# Design review: a minibinder against a PhnB-like domain protein

The target, a PhnB-like domain-containing protein from Gammaproteobacteria (possibly one domain of it): MRIIPYLTFNGNCKQAFALYKEVLGGDLFSMSFAEAPEETGMPKDPNLIMHTCLTVGAFSLMASDCPPGQPFRKPQGVSVSLNVDSVEEAERLFNGLSAGGSVYMPLEKTFWAERFAMFEDRFGIAWMVNCEGEK

The starting minibinder, 90 residues long: SRRKLERRVRRFLRDADRLLRRKIELDDEEKRQFKRLKKRKYREILAAHPGADVDDPDDLEEVRYALWLAFKSLMAEFMVSLPEYRRRKQ

A model of the two together, with the target as the first chain:
């Protein structure tokens, strides 16, 4: 059994996963609406993502764009937590993902972590970066 | 009618198979796994829409959306089964 986050975007999935690949690395697989099976009735739009998967080591993120004409609801109450061992990696992840977004807790030392941040990226996905630091 | 729905679902699964095979080269075991998954999805879609009339625009729209959800489920479920093998090749 695996647990894999499946994210939904409102037309900007392609741009979001390009950023995530740049910052997180890994291998990106994508299929656009231009490739959608005819029977789904989806528009032939190469800029909308029908399915994408970013695989980074042992874990993956999956996503699609909300189909045109379907209601889109911004995700709430969920964050993707990035747990790292070094301050340098925490800084790189925070700076890469938070640009153009909204920072709720800046990347700073807390009583439980050497560095911790909570933010929303410019595509509306909530993240946490957590570095427990040296033992 | 029921036959029209069945033809649409079979065409959908055939087109999904063709799309996947254009993106990924599958070995014989992976082909068998995808075939079993397609058979299960076929049954699930038909069971969820027992009275659907695809000549009715409202029923057709509901079926189209159900096929969209089935496509995402089919891809996500199949892609979960591949990760170790594909990571080695990439």
């Amino acid at each position: 059994m695996r647990i894999i986050p499946y994210l939904t975007f409102n037309g900007n999935c392609k741009q979001a996963f390009a950023l995530y690949k740049e910052v997180l690395g890994g291998d990106l697989f994508s299929m656009s609406f231009a490739e959608a099976p005819e029977e789904t009735g989806m528009p032939k739009d190469p800029n909308l993502i029908m399915h994408t998967c970013l695989t980074v080591g042992a874990f993956s993120l999956m996503a699609s764009d909300c189909p045109p004409g379907q209601p889109f609801r911004k995700p709430q109450g969920v964050s993707v937590s990035l747990n790292v061992d070094s301050v340098e990696e925490a800084e790189r992840l925070f700076n890469g993902l938070s640009a153009g977004g909204s920072v709720y807790m800046p990347l700073e030392k807390t009583f439980w972590a050497e560095r911790f941040a909570m933010f929303e990226d410019r595509f509306g996905i909530a993240w946490m970066v957590n570095c427990e630091g040296e033992k | 009618s029921r036959r029209k729905l069945e033809r649409r679902v079979r065409r959908f699964l055939r087109d999904a198979d063709r799309l996947l095979r254009r993106k990924i080269e599958l070995d014989d075991e992976e082909k068998r796994q995808f075939k079993r998954l397609k058979k299960r999805k076929y049954r699930e879609i038909l069971a969820a829409h027992p009275g659907a009339d695809v000549d009715d625009p409202d029923d057709l729209e509901e079926v189209r959306y159900a096929l969209w959800l089935a496509f995402k489920s089919l891809m996500a479920e199949f892609m979960v089964s591949l990760p170790e093998y594909r990571r080695r090749k990439q």

The site on the target combines strands bearing Phe29, Met31, Met50 and Met62 with a helix-and-loop stretch from Phe33 to Met42, where Pro37 sits among acidic Glu35, Glu38 and Glu39. The binder faces it with helices 1 and 3.

All structures and outcomes here are computed predictions, untested by experiment. Each round is compared with the parent sequence, meaning the best design so far, and edits always refer to the binder.

## Round 1: Y65L and F71P

With Y65L and F71P, predicted binding is far weaker than for the parent sequence. Before these helix 3 edits, Tyr65 touches target Gln70 and Phe71 lies against target Met31, Pro37 and Met50. Afterward, the binder cannot be placed reliably. Proline probably disrupts the helix while removing a well-packed ring, though Y65L may contribute. Both edits are dropped.

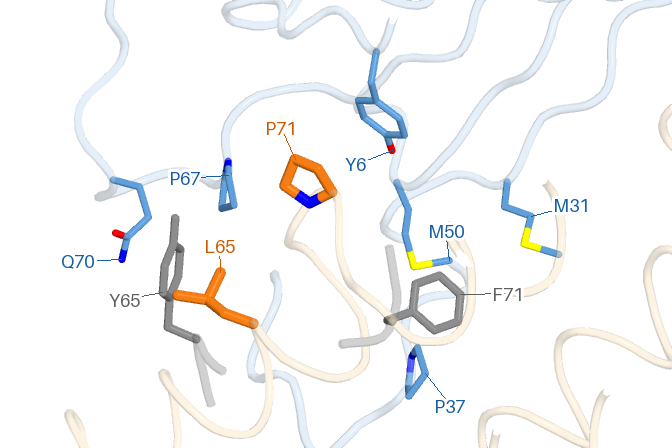
F71P and Y65L, overlaid on the earlier pose near target Met31, Pro37, Met50 and Gln70, with old side chains gray, new ones orange and target residues blue. Only one of the repeated predictions is pictured each time, with dashes for its possible hydrogen bonds; the discussion ignores those that don't recur across predictions.

## Round 2: L19V and V80T

Following L19V and V80T, the target is expected to be bound about as well as before. On helix 1, Val19 retains leucine's contacts with target Met31 and Glu35. On helix 3, Thr80 still touches target Ile4 and adds packing and a backbone hydrogen bond with target Arg2. Neither edit is kept.

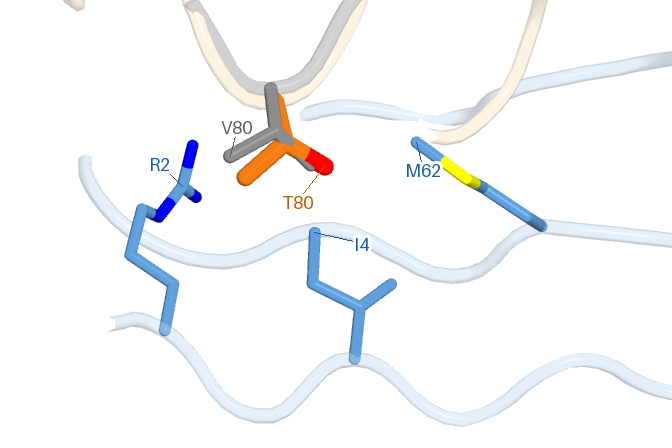
V80T beside target Arg2, Ile4 and Met62.

## Round 3: K23S and R64V

For K23S and R64V, modelled binding deteriorates. Lys23 on helix 1 lies along target Phe29 and Met31, hydrogen-bonds to the Ser30 backbone and forms a salt bridge with Glu35. Serine keeps only the Phe29 contact. On helix 3, Val64 touches target Thr40 as arginine does. Losing lysine's reach and charge is the likelier cause, although the edits are not separated. The parent sequence stays.

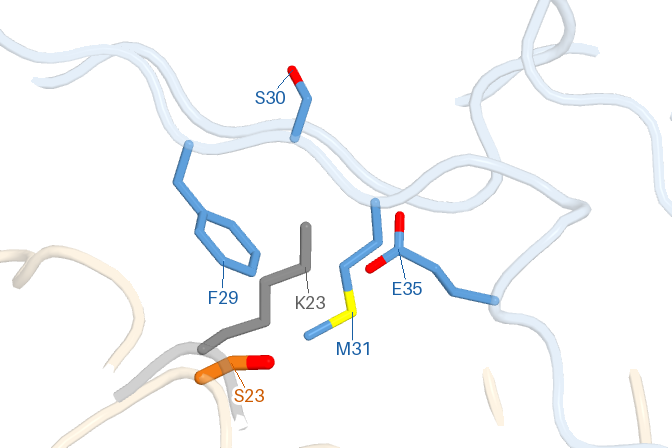
K23S with target Phe29, Ser30, Met31 and Glu35.

## Round 4: Y65W and W68Y

Y65W and W68Y move predicted binding upward. On helix 3, Tyr65 touches only target Gln70, whereas the larger Trp65 also reaches Met42 and Pro67. Tyr68 preserves tryptophan's contacts with target Phe33, Met42, Met50 and Pro67 and adds Thr40. Elsewhere, binder Leu19, Leu20 and Ala76 pick up target Pro37, Phe29 and Met62, respectively.

Relocating the larger ring may seat the helix better on this mostly nonpolar patch, but the credit belongs to the pair. Both edits enter the parent sequence.

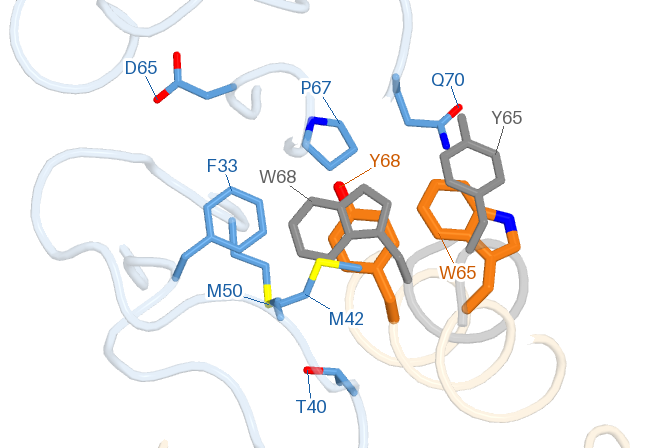
W68Y and Y65W among target Phe33, Met42, Met50, Pro67 and Gln70.

## Round 5: R87L

R87L leaves computed affinity about unchanged. Arg87, near the end of helix 3, has no consistent partner, and leucine only grazes target Asp27. Binder Arg8 gains a salt bridge to target Glu39, and binder Asp15 no longer sits near that like charge, yet no net benefit follows. The edit is set aside.

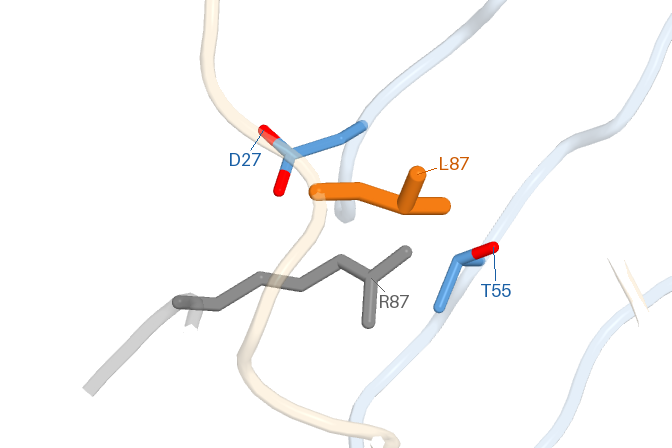
R87L near target Asp27 and Thr55, with the old binder overlaid on the new pose.

## Round 6: Y68F

Y68F is roughly equivalent to the parent sequence in predicted binding. Phenylalanine meets the same target residues as tyrosine: Phe33, Thr40, Met42, Met50 and Pro67. This suggests that the ring does the work and the hydroxyl adds little. Tyr68 stays.

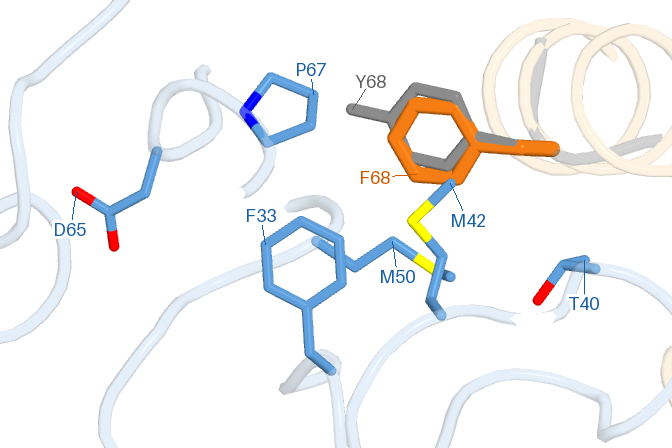
Y68F among target Phe33, Thr40, Met42, Met50 and Pro67.

## Round 7: R64N and K72V

After R64N and K72V, both on helix 3, the target is predicted to be held about as well as before. Asn64 keeps arginine's contacts with target Thr40 and Gly41. Lys72 rests on target Tyr6 and hydrogen-bonds to target Ser64, while valine only brushes these and nearby Met50 and His51. A new hydrogen bond from binder Arg8 to the target Glu39 backbone may offset that loss. Neither edit is kept.

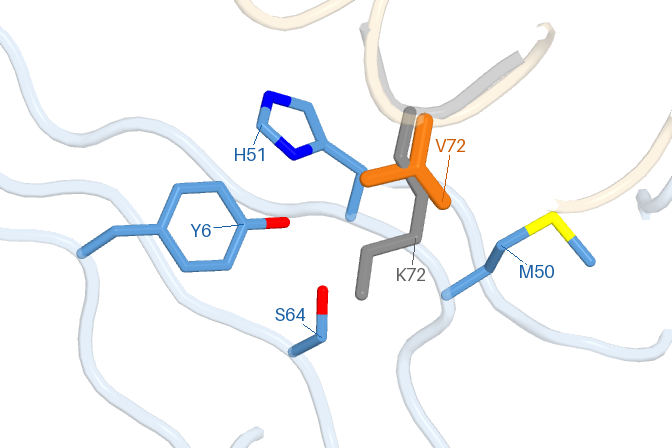
K72V with target Tyr6, Met50, His51 and Ser64.

## Round 8: R87M

With R87M, modelled binding remains essentially unchanged. Methionine reaches target Phe29, where arginine has no lasting contact. Methionine generally pairs well with aromatic rings, but a contact so near the helix end may be worth little. Arg87 stays.

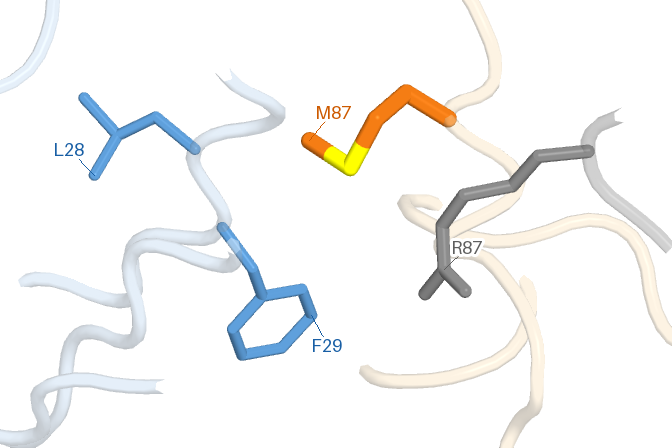
R87M near target Leu28 and Phe29, with the old binder overlaid on the new pose.

## Round 9: K72E

K72E shifts predicted binding in no clear direction. Glutamate hydrogen-bonds to target Tyr6, replacing lysine's packing there and its bond to target Ser64. Binder Leu19 also loses target Pro37. Tolerance of a charge reversal suggests that position 72 needs no positive charge. The edit is not kept.

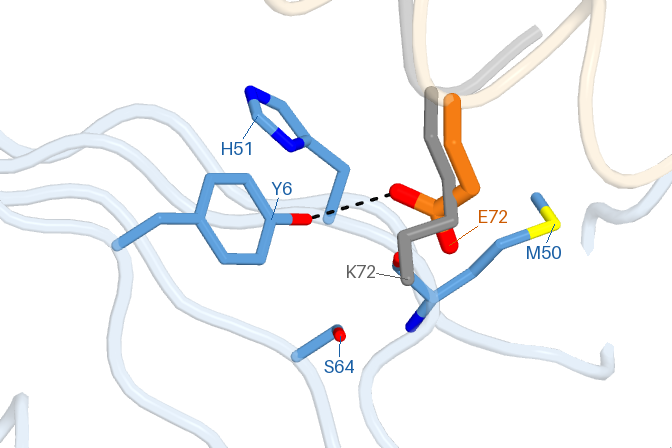
K72E with target Tyr6, Met50, His51 and Ser64.

## Round 10: V80T and R87L

Together, V80T and R87L keep expected affinity about level. Like Val80 in the current parent sequence, threonine touches target Arg2 and Ile4 and makes a backbone hydrogen bond to Arg2, but it loses Met62. Leu87, unlike arginine, settles against target Asp27, Leu28 and Phe29. Binder Tyr85 gains packing and a hydrogen bond at target Thr55, while binder Tyr68 loses target Thr40. The extra contacts bring no evident advantage, and both edits are dropped.

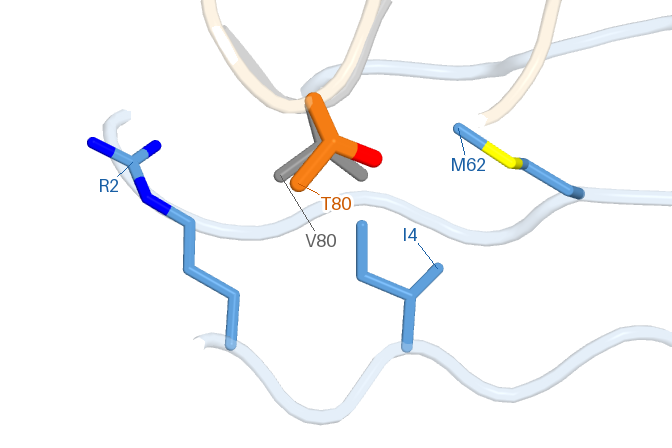
V80T next to target Arg2, Ile4 and Met62.

## Round 11: Y68N

The Y68N variant is predicted to bind more weakly than the parent sequence. Asparagine retains target Met42 but gives up Phe33, Thr40, Met50 and Pro67. Binder Trp65 also loses target Met42, and Leu19 loses target Pro37, although Leu20 gains target Met31. A small polar amide apparently cannot fill a space that tryptophan, tyrosine and phenylalanine all occupy. Tyr68 stays.

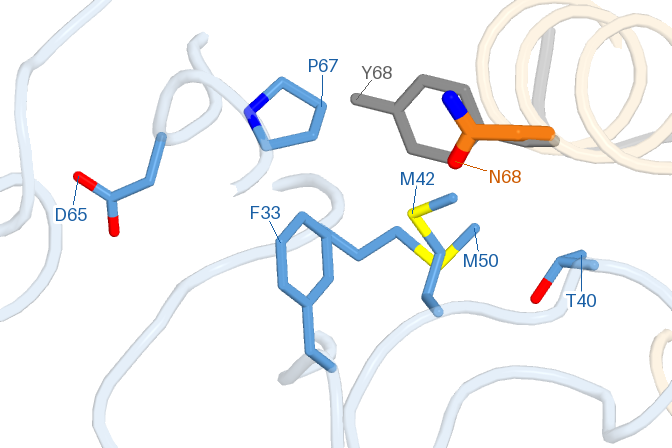
Y68N among target Phe33, Thr40, Met42, Met50 and Pro67.

## Round 12: A16R

Following A16R, the target is expected to be bound far worse. Ala16 on helix 1 just grazes target Pro37, and with arginine no reliable binding arrangement emerges. There are no new contacts to interpret, but a long, charged side chain plausibly lacks room here. Ala16 stays.

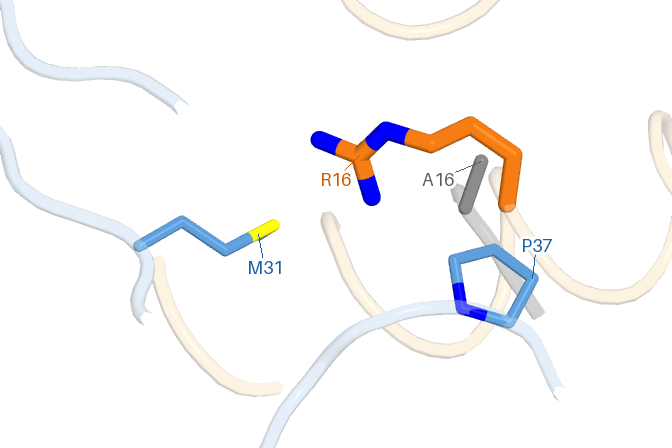
A16R near target Met31 and Pro37.

## Round 13: D15Y and L67Y

For D15Y and L67Y, computed binding deteriorates sharply. On helix 1, Tyr15 removes aspartate's like-charge approach to target Glu39, touches Pro37 and hydrogen-bonds to the Glu35 backbone. On helix 3, Tyr67 keeps leucine's contact with target Glu39 and adds Thr40.

However, binder Arg11, Phe12 and Leu19 lose target Glu39, Thr40 and Pro37, respectively. The added bulk may displace neighbouring packing, though neither tyrosine can be blamed alone. Both are dropped.

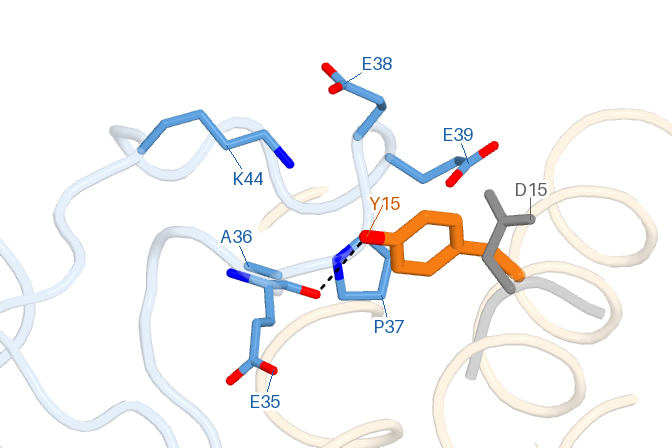
D15Y beside target Glu35, Pro37, Glu38 and Glu39.

## Round 14: L19A

L19A sends predicted binding upward. Leu19 touches target Met31, Glu35 and Pro37, and alanine keeps only Met31, but binder Phe71 now reaches target Ala36. Trimming the side chain may let this stretch of the target settle closer. Valine, neutral alongside V80T in an earlier background, may not be small enough. Ala19 joins the parent sequence.

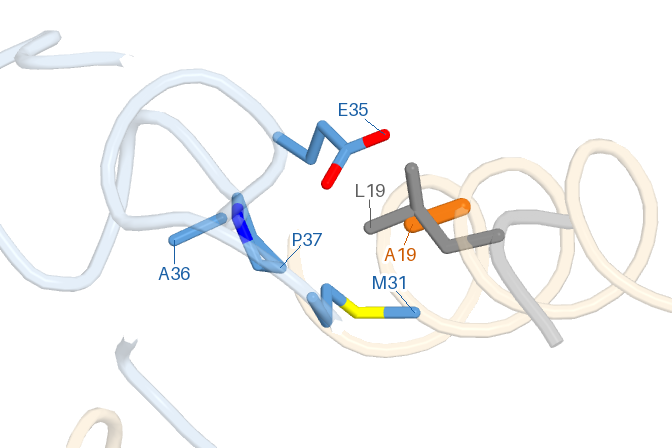
L19A with target Met31, Glu35, Ala36 and Pro37.

## Round 15: M79F

M79F leaves modelled affinity about the same. On helix 3, phenylalanine keeps methionine's contact with target Phe29 and adds Cys53, while binder Leu67 loses target Thr40. Either hydrophobic side chain seems to suit this strand surface. Met79 stays.

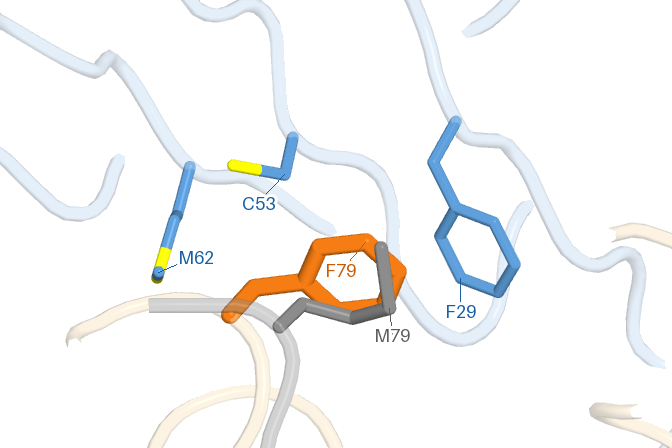
M79F with target Phe29, Cys53 and Met62.

## Round 16: D15K and P83N

With D15K and P83N, predicted binding is stronger than for the parent sequence. Asp15 touches target Pro37 but places negative charge near Glu39. Lysine keeps that Pro37 contact and forms salt bridges with target Glu38 and Glu39. On helix 3, Asn83 retains proline's contact with target Thr55 and adds a hydrogen bond to it. Binder Arg87 gains target Ala58, while Val80 loses target Ile4 and its backbone bond to Arg2.

Matching the acidic patch and removing a helical proline could both help, and their shares are unresolved. Both edits are kept.

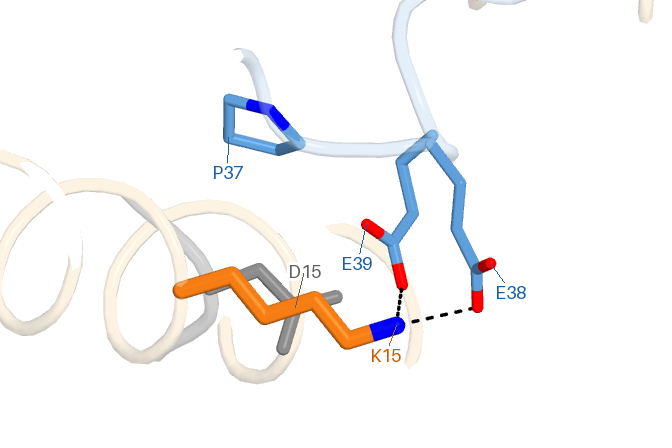
D15K beside target Pro37, Glu38 and Glu39.

## The resulting design

The best design carries D15K, L19A, Y65W, W68Y and P83N and is predicted to bind far better than the start: SRRKLERRVRRFLRKADRALRRKIELDDEEKRQFKRLKKRKYREILAAHPGADVDDPDDLEEVRWALYLAFKSLMAEFMVSLNEYRRRKQ

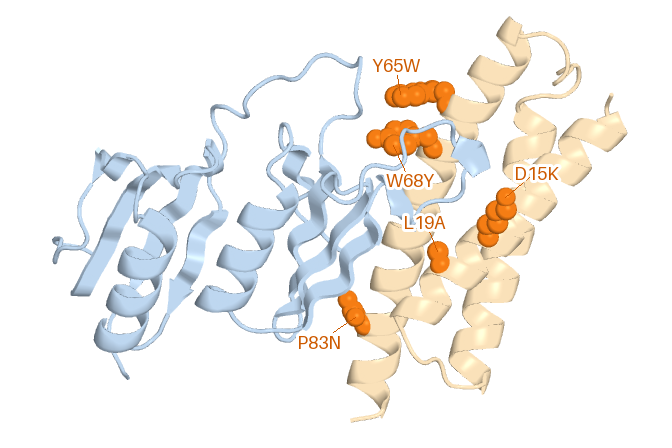
The final complex, with the target pale blue, the binder pale orange and side chains that differ from the start as orange spheres.

## What this target wants

On binder helix 3, the predictions favor an aromatic core: Trp65 against target Met42 and Pro67, tyrosine or phenylalanine at 68 against target Phe33 and Met50, and Phe71 against target Met31 and Pro37. Binder Met75 and a hydrophobic residue at 79 extend the packing to target Phe29.

On helix 1, they favor lysines at 15 and 23 facing the target's glutamates, with alanines at 16 and 19 between them. Support for both lysines comes from paired edits, as does that for Trp65 and for Asn83, which hydrogen-bonds to target Thr55. Binder positions 72, 80 and 87 appear tolerant of the substitutions tried.

The predictions argue against arginine at 16 and a small polar residue at 68. On the less certain evidence of paired edits, they also disfavor proline at 71, shortening Lys23, and placing tyrosines at both 15 and 67.